# Side-chain swaps in a nanobody against a PemK/MazF family toxin

The target is a type II toxin-antitoxin system PemK/MazF family toxin from a Spirochaetaceae bacterium.

Target sequence: MSYEPGEIVEVPFPFVERPIQKVRPALVLSSPAFTQDSGVVVLAMITSARRSSWTSDVNIADWGEAGLRAPSVIRWKVFSIDVDLILNRRGALSPADQKQTSAGFCRCFAAYTAG

Starting nanobody, numbered sequentially along its chain: QVQLQESGGGLVQAGDSLRLSCAASGRSISTAAMGWFRQAPGKEREFVAGIEFIGDDIHYADFVKGRFTISRDNVKNTVYLQMNSLKPEDTAVYYCAAVYPTRRGGKITYDYYWGQGTQVTVSS

Structure prediction before any mutation:
Amino acid sequence: MSYEPGEIVEVPFPFVERPIQKVRPALVLSSPAFTQDSGVVVLAMITSARRSSWTSDVNIADWGEAGLRAPSVIRWKVFSIDVDLILNRRGALSPADQKQTSAGFCRCFAAYTAG
Amino acid sequence: QVQLQESGGGLVQAGDSLRLSCAASGRSISTAAMGWFRQAPGKEREFVAGIEFIGDDIHYADFVKGRFTISRDNVKNTVYLQMNSLKPEDTAVYYCAAVYPTRRGGKITYDYYWGQGTQVTVSS
């Protein structure tokens, strides 16, 4: 039940109008150690590149390699869920996309790596 | 266990506004999809408005036609329905709903929780 930063997972997305299951891809941000301690995974939203409207959105260039079905971006709409609610692993960011994602993270969340 | 308590209903004239509130207790709504339904006498409960927990995507029934606005305040653990330009056909009991994902064995199910309802009556 451990997920590495940079992995892309499927999460449940409840829908109030009807009892249908909606799933969405999300990017793992938290470390396995954090998840083992807390039981929680911290994630960033992944959405279609056509819906990209935040200047801070990070393009996923190698979306196919990452297991995504269409051009996608990482949006810094961060959330957490209990780890046992993760449905499946889809893939992982390519090394190039990981680099761009790390740069985007630092622009949005300030560097905490000085420690 | 989440418990939902609606308030803000009442008797108003056509064209008036009302703001409904749904206070949640026992569980945070930050991980729930939230919504409003209504039920007129002799009719089935129907969807009015919904708001997703992550994307803040908002969905309205076609009859709303821009008259109602749903919002959420995760700090106050409360969901609102602002109802403007009310019509007699909006008369109903309005119910707040919360939907949470739950692991049951090897699969995820979606549990609905309902408030007791608040009466909205719009006279002509």

All structures and binding effects described here come from computation, not from measurement.

Variant 1. The nanobody takes G to D at position 35 in CDR1, and P to E at position 101 and I to L at position 108 in CDR3. G35 grazes target V16, P101 rests on target P12 and P14, and I108 lies against target L85 and L87. Computed binding drops sharply, and no reliable pose emerges. Placing acids beside nonpolar residues may be costly, though the swaps cannot be judged separately.

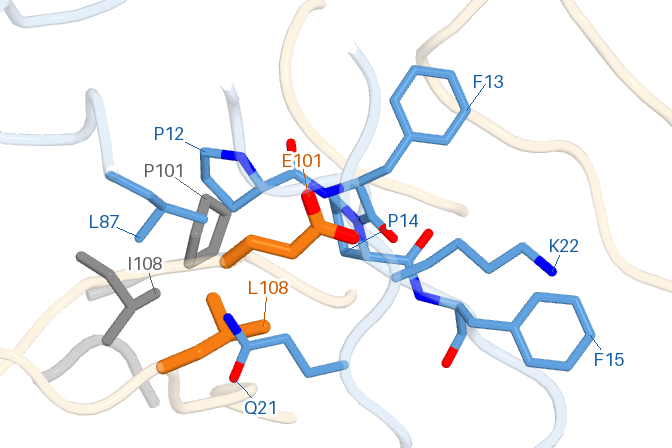
I to L at position 108 and P to E at position 101, overlaid on the earlier pose near target P12, P14 and L87, with old side chains gray, new ones orange and target residues blue. The close-ups each come from a single predicted structure, whose polar contacts are dashed; the text goes by what most predictions agree on, which may be fewer bonds.

Variant 2. The swap is Y to D at position 110, where the CDR3 ring covers target P12, P14 and Q21. Computed binding is essentially unchanged, so the starting design remains the running best. D110 hydrogen-bonds to target Q21, and binder D57 gains a salt bridge with target R51. These polar contacts may offset the lost packing.

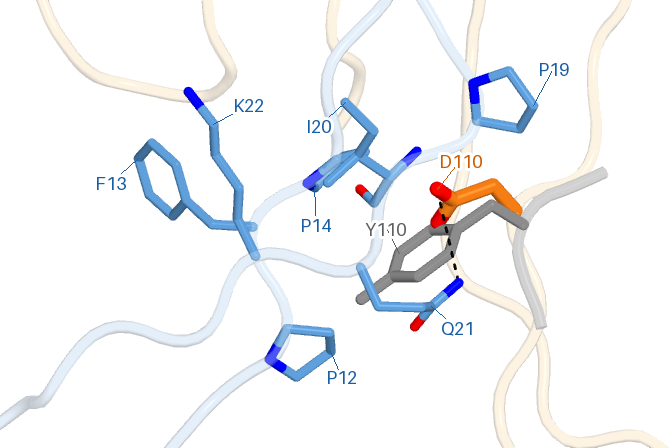
Y to D at position 110, with target P12, P14 and Q21.

Variant 3. Next is G to S at position 35, the glycine that skims target V16. The calculation disfavors it. Serine hydrogen-bonds to the V16 backbone, but binder F37 loses target V16 and E17, and binder F53 loses target P14. Even a small side chain here seems to shift the target loop, so an added hydrogen bond need not be a net gain.

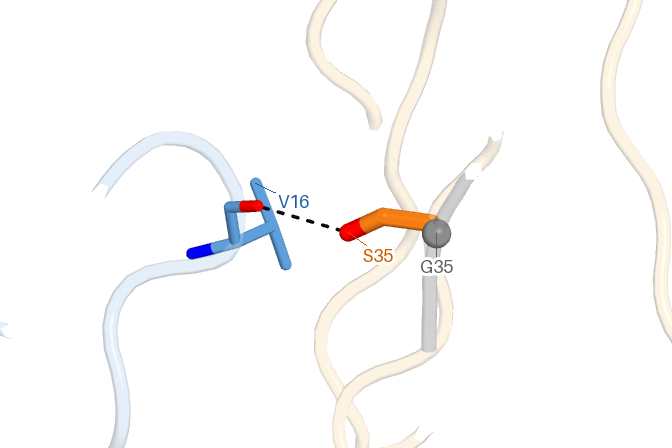
G to S at position 35, beside target V16.

Variant 4. In CDR2 comes G to F at position 55, where glycine makes a backbone hydrogen bond to target K77. This is predicted to stabilize the complex and becomes the running best. The ring settles against target R24 and M45, while binder F53 takes over the bond to K77. Phenylalanine probably buries surface that glycine leaves uncovered.

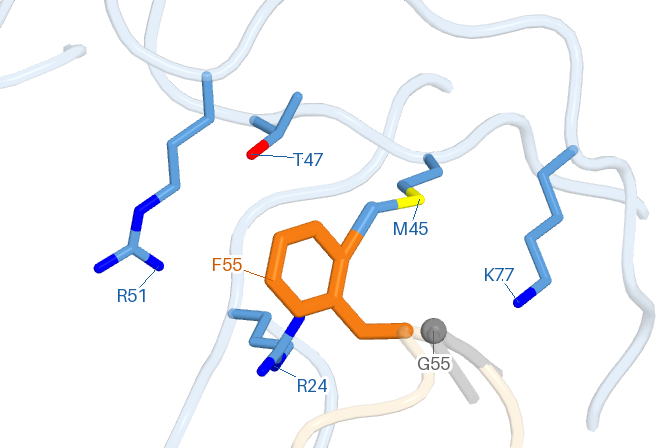
G to F at position 55, with target R24, M45 and K77.

Variant 5. CDR3 receives T to V at position 102, T to V at position 109 and Y to R at position 112. T102 brushes target L85, and T109 has no lasting contact. Y112 hydrogen-bonds to the backbone of target F15 and V16 and leans on V16 and P19. Computed binding goes up, and all three swaps join the running best. R112 keeps the bond to V16, and the valines add no contacts. Nearby, binder I108 reaches target P12, and binder Y110 bonds to the backbone of target K22. The loop may sit better overall, but no single swap can be credited.

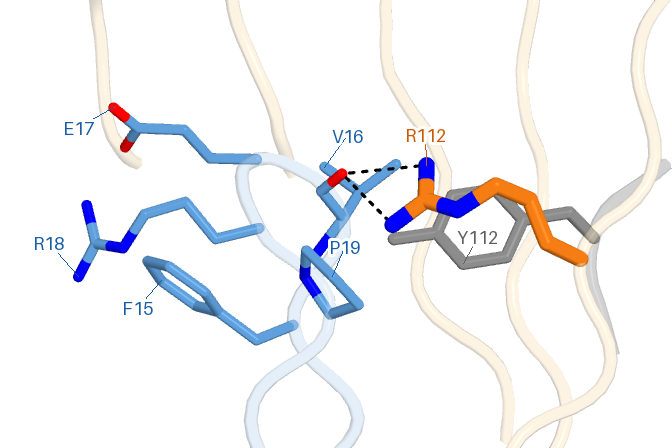
Y to R at position 112, beside target F15 through P19.

Variant 6. This one pairs G to I at position 50 in CDR2 with R to I at position 112. G50 lies at the edge of target V16, whose backbone R112 hydrogen-bonds. By the model, it is far less likely to bind, and its placement is uncertain. Isoleucine could crowd V16 from position 50, and it offers no side-chain hydrogen bond at 112.

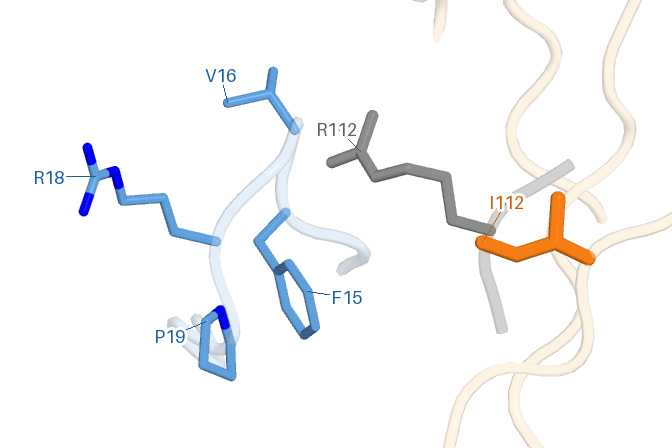
R to I at position 112, with target F15, V16, R18 and P19.

Variant 7. The swap is I to T at position 108. Isoleucine nestles against target P12, L85 and L87 and makes a backbone hydrogen bond to Q21. The change is expected to hurt. Threonine only grazes P12, Q21 and L87, while binder P101 loses target L85 and binder R103 loses its bond to the backbone of target I86. A hydroxyl is probably a poor match for this leucine patch.

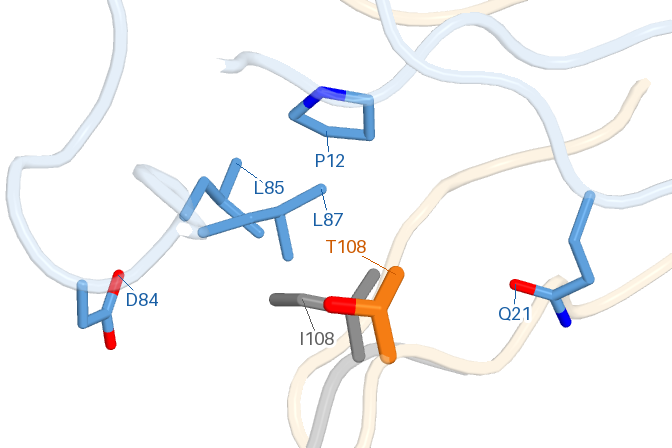
I to T at position 108, with target P12, Q21, L85 and L87.

Variant 8. Here the change is V to D at position 99, a CDR3 residue tucked against target P14 and V16. It is predicted to destabilize the complex severely, leaving no dependable pose. Aspartate would likely have to shed water without finding a charged partner, which suggests that this site needs to stay nonpolar.

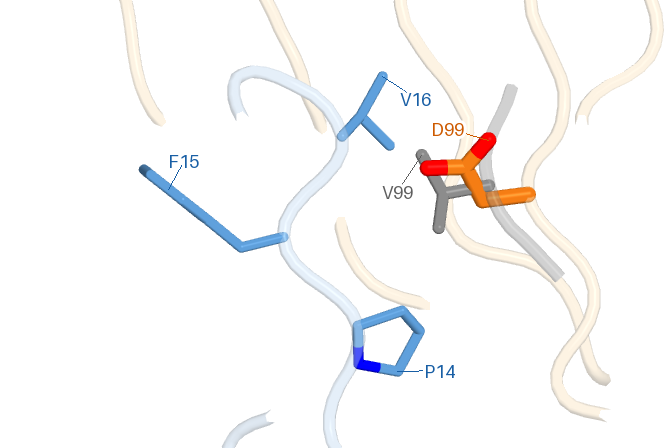
V to D at position 99, with target P14, F15 and V16.

Variant 9. The swaps are A to I at position 32, F to L at position 55 and P to Q at position 101. A32 lightly touches target P14, F55 covers target V11, F13, R24 and M45, and P101 meets target P12 and L85. The calculation strongly disfavors the set and cannot settle on a pose. Extra bulk at 32, the missing ring at 55 and polarity at 101 are all plausible causes.

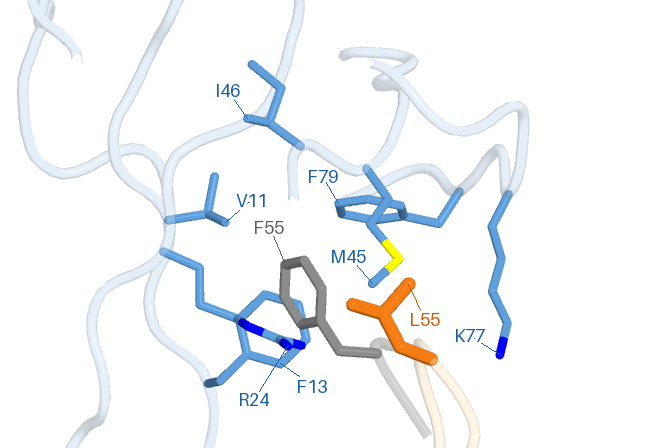
F to L at position 55, with target V11, F13, R24 and M45.

Variant 10. R to G at position 112 removes the side chain of a residue that hydrogen-bonds to the backbone of target V16. Computed binding goes down. Glycine makes no lasting contact, and binder F37, V99 and I108 lose target E17, P14 and P12, respectively. Arginine may therefore help hold the target loop against its other partners.

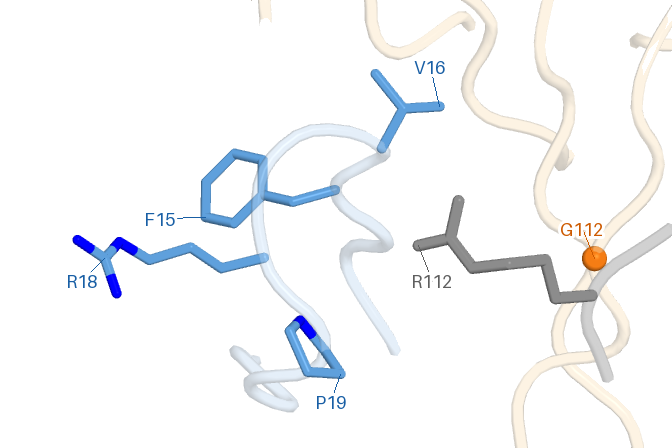
R to G at position 112, with target F15, V16, R18 and P19.

Variant 11. This variant combines F to Y at position 55, D to L at position 56 and I to L at position 108. F55 sits on target V11, F13, R24 and M45, D56 forms a salt bridge with target K77, and I108 contacts target P12, Q21, L85 and L87. Together they are expected to hurt. Tyrosine stays well packed, reaching K77 and F79, but L56 drifts off the target and L108 retains only P12 and L87. The lost salt bridge and leucine contact are reasonable suspects.

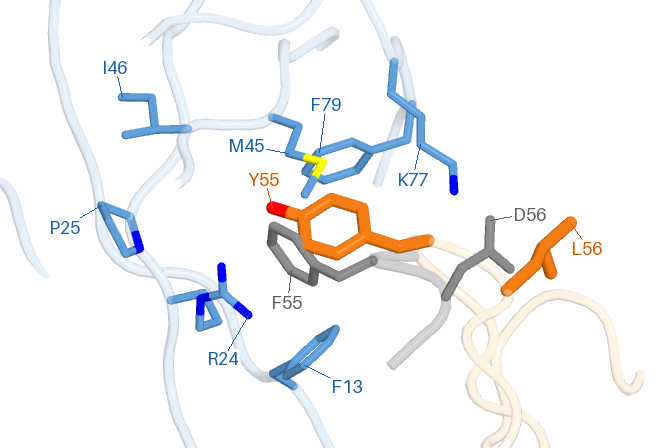
F to Y at position 55 and D to L at position 56, with target F13, M45, K77 and F79.

Variant 12. The nanobody gets A to P at position 33, E to D at position 52 and F to L at position 55. A33 touches target P14, E52 lies along target F13 and P14, and F55 occupies its patch around target M45. Binding becomes much less likely, by the model, with no trustworthy pose. Proline may distort CDR1, and the smaller CDR2 side chains may leave gaps.

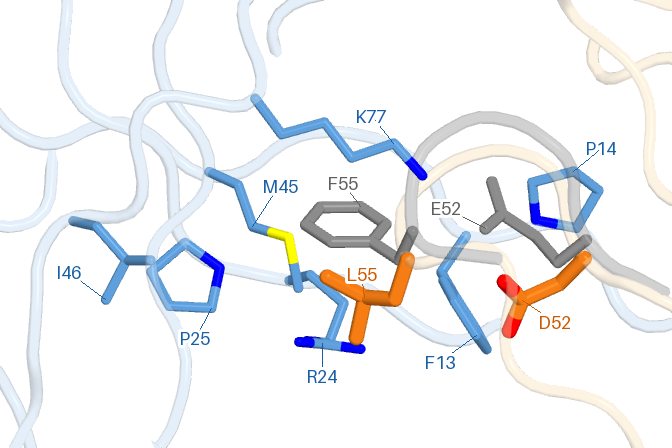
F to L at position 55 and E to D at position 52, overlaid on the earlier pose near target F13, P14 and M45.

Variant 13. Next come A to Y at position 33, F to M at position 55 and V to G at position 102. A33 abuts target P14, F55 covers target V11, F13, R24 and M45, and V102 skims target L85. Computed binding falls steeply, and the arrangement is unresolved. Tyrosine may be too large for alanine's space, although losing the ring or loosening CDR3 could also matter.

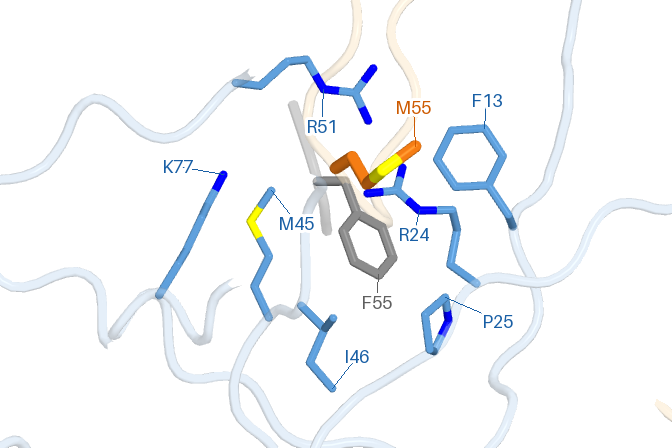
F to M at position 55, overlaid on the earlier pose near target F13, R24 and M45.

Variant 14. The swaps are D to L at position 57, I to Y at position 108 and Y to W at position 110. D57 touches target F13, and I108 sits on target P12, L85 and L87. Y110 covers target P12, P14 and Q21 and bonds to the K22 backbone. The set is strongly disfavored by the calculation, which yields no reliable pose. Enlarging both CDR3 residues may overfill their shared space near P12.

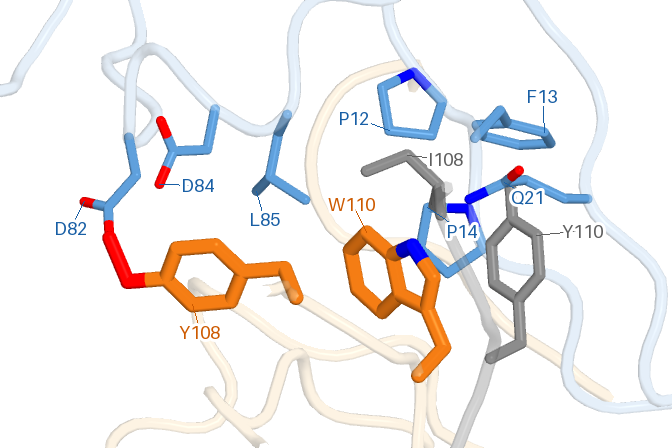
Y to W at position 110 and I to Y at position 108, with target P12, P14, Q21 and L85.

Variant 15. This one has G to R at position 35, G to S at position 50 and R to Y at position 112. Both glycines graze target V16, and R112 bonds to its backbone. The combination is expected to hurt badly. R35 and S50 now press on V16, but Y112 makes no stable contact, binder F37 loses V16 and E17, and binder A33 loses target P14. Tyrosine did reach the target from 112 in the starting design, so filling the glycine sites may be what displaces the loop.

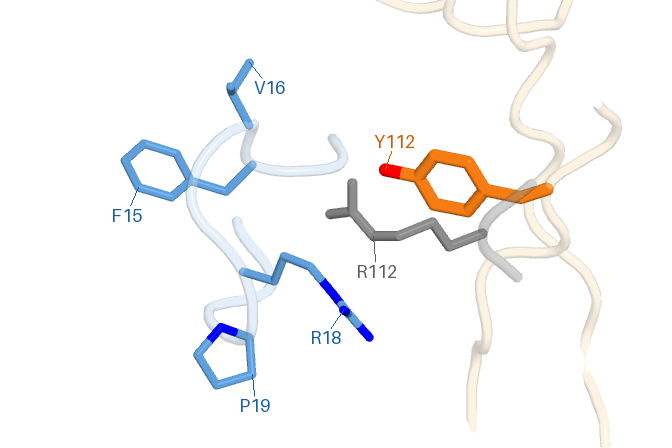
R to Y at position 112, with target F15, V16, R18 and P19.

Variant 16. The changes are I to P at position 54, P to L at position 101 and I to V at position 108. I54 touches target F79 and makes a backbone hydrogen bond to K77. P101 meets target P12 and L85, and I108 contacts those along with Q21 and L87. The calculation favors this set, making it the running best. P54 lies against target F13 and F79, L101 spans P12 through P14, and V108 keeps both leucines. Nonpolar side chains seem to share the surface more effectively, though their individual contributions are unknown.

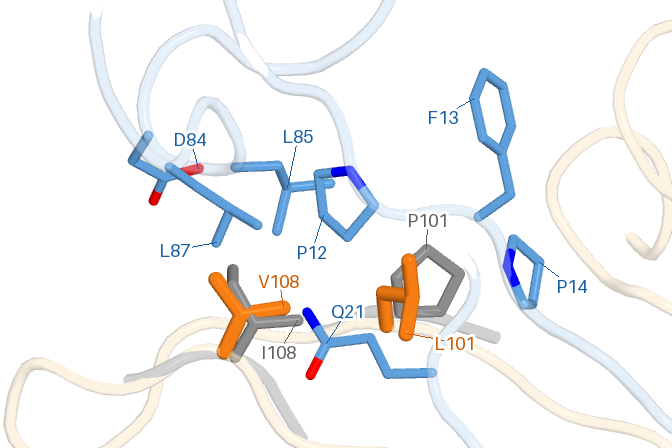
I to V at position 108 and P to L at position 101, with target P12, F13, P14, L85 and L87.

Variant 17. I to T at position 58 accompanies Y to D at position 110. I58 has no lasting target contact, while Y110 now rests on target P14 and I20 and bonds to the I20 backbone. The pair is expected to help and is carried forward. T58 stays off the target, and D110 hydrogen-bonds to target Q21. Binder F53, F55 and H59 gain target F13, V78 and F15, respectively. Because the swap at 110 was neutral in variant 2, the gain may reflect its new surroundings or T58; the contacts do not settle which.

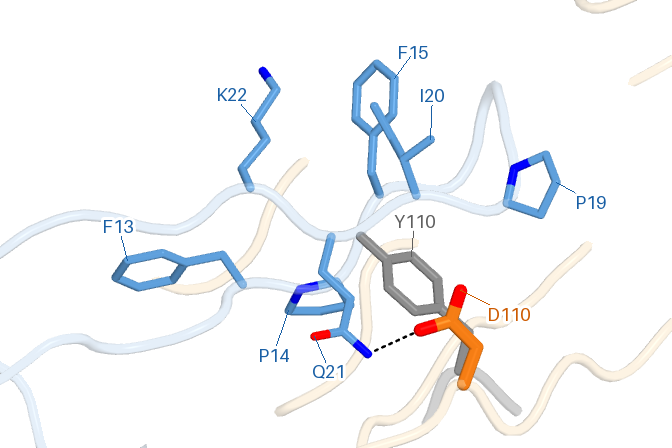
Y to D at position 110, with target P14, I20 and Q21.

Variant 18. The swaps are A to L at position 33, V to W at position 108 and R to W at position 112. A33 meets target P14 and F15. V108 sits on target L85 and L87 with a backbone bond to Q21, and R112 hydrogen-bonds to the backbone of target F15, V16 and R18. The set is predicted to destabilize the complex greatly, and no credible pose remains. Crowding and the loss of arginine's bonds could both contribute.

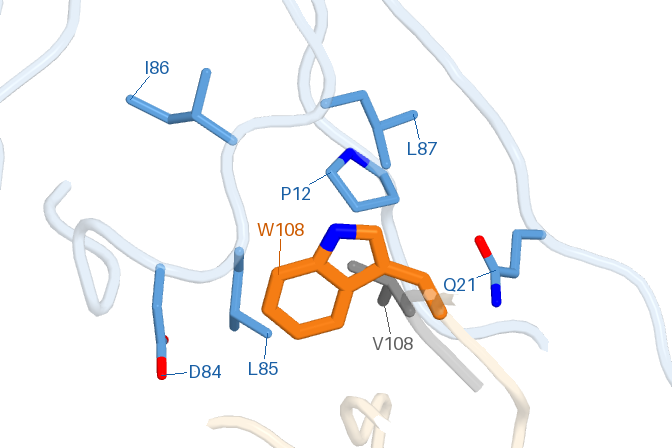
V to W at position 108, overlaid on the earlier pose near target Q21, L85 and L87.

The overall best is variant 17, which includes the swaps from variants 4, 5 and 16. Its interface is modelled with confidence, and it is predicted to bind far better than the starting design.

Final nanobody: QVQLQESGGGLVQAGDSLRLSCAASGRSISTAAMGWFRQAPGKEREFVAGIEFPFDDTHYADFVKGRFTISRDNVKNTVYLQMNSLKPEDTAVYYCAAVYLVRRGGKVVDDRYWGQGTQVTVSS

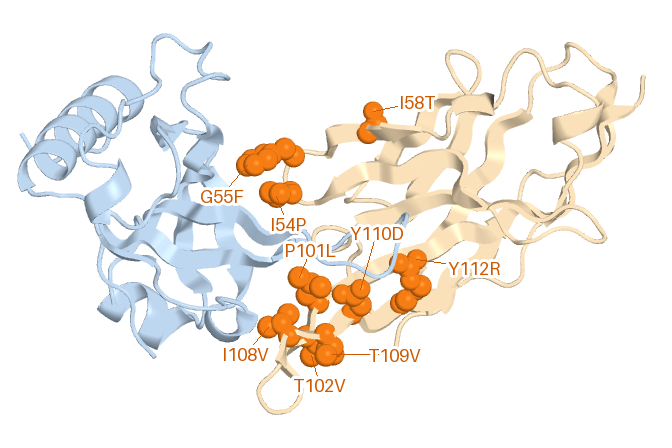
The final complex, with the target pale blue, the binder pale orange and side chains that differ from the start as orange spheres.

For this target, the predictions favor a close, largely nonpolar fit around its P12 to V16 stretch, supplied by binder A33, F37, F53, V99 and L101. On one flank, binder P54 meets target F13 and F79, and an aromatic F55 covers target M45 and K77 through F79. On the other, a compact hydrophobic residue at 108, valine or isoleucine, suits target L85 and L87.

Polar residues complete the modelled interface. Binder R112 bonds to the backbone of target F15, V16 and R18, and binder R103 to that of target D84 and I86. Binder D110 pairs with target Q21, and binder E52 with target K22.

The clearest things to avoid, each disfavored as a single swap, are an acid at binder position 99, threonine at 108, serine at 35 and glycine at 112. More tentatively, since the evidence comes from combined swaps, the predictions favor keeping 33 and 50 small, retaining the ring at 55 and the acid at 56, keeping 101 nonpolar, and leaving large aromatics out of 108.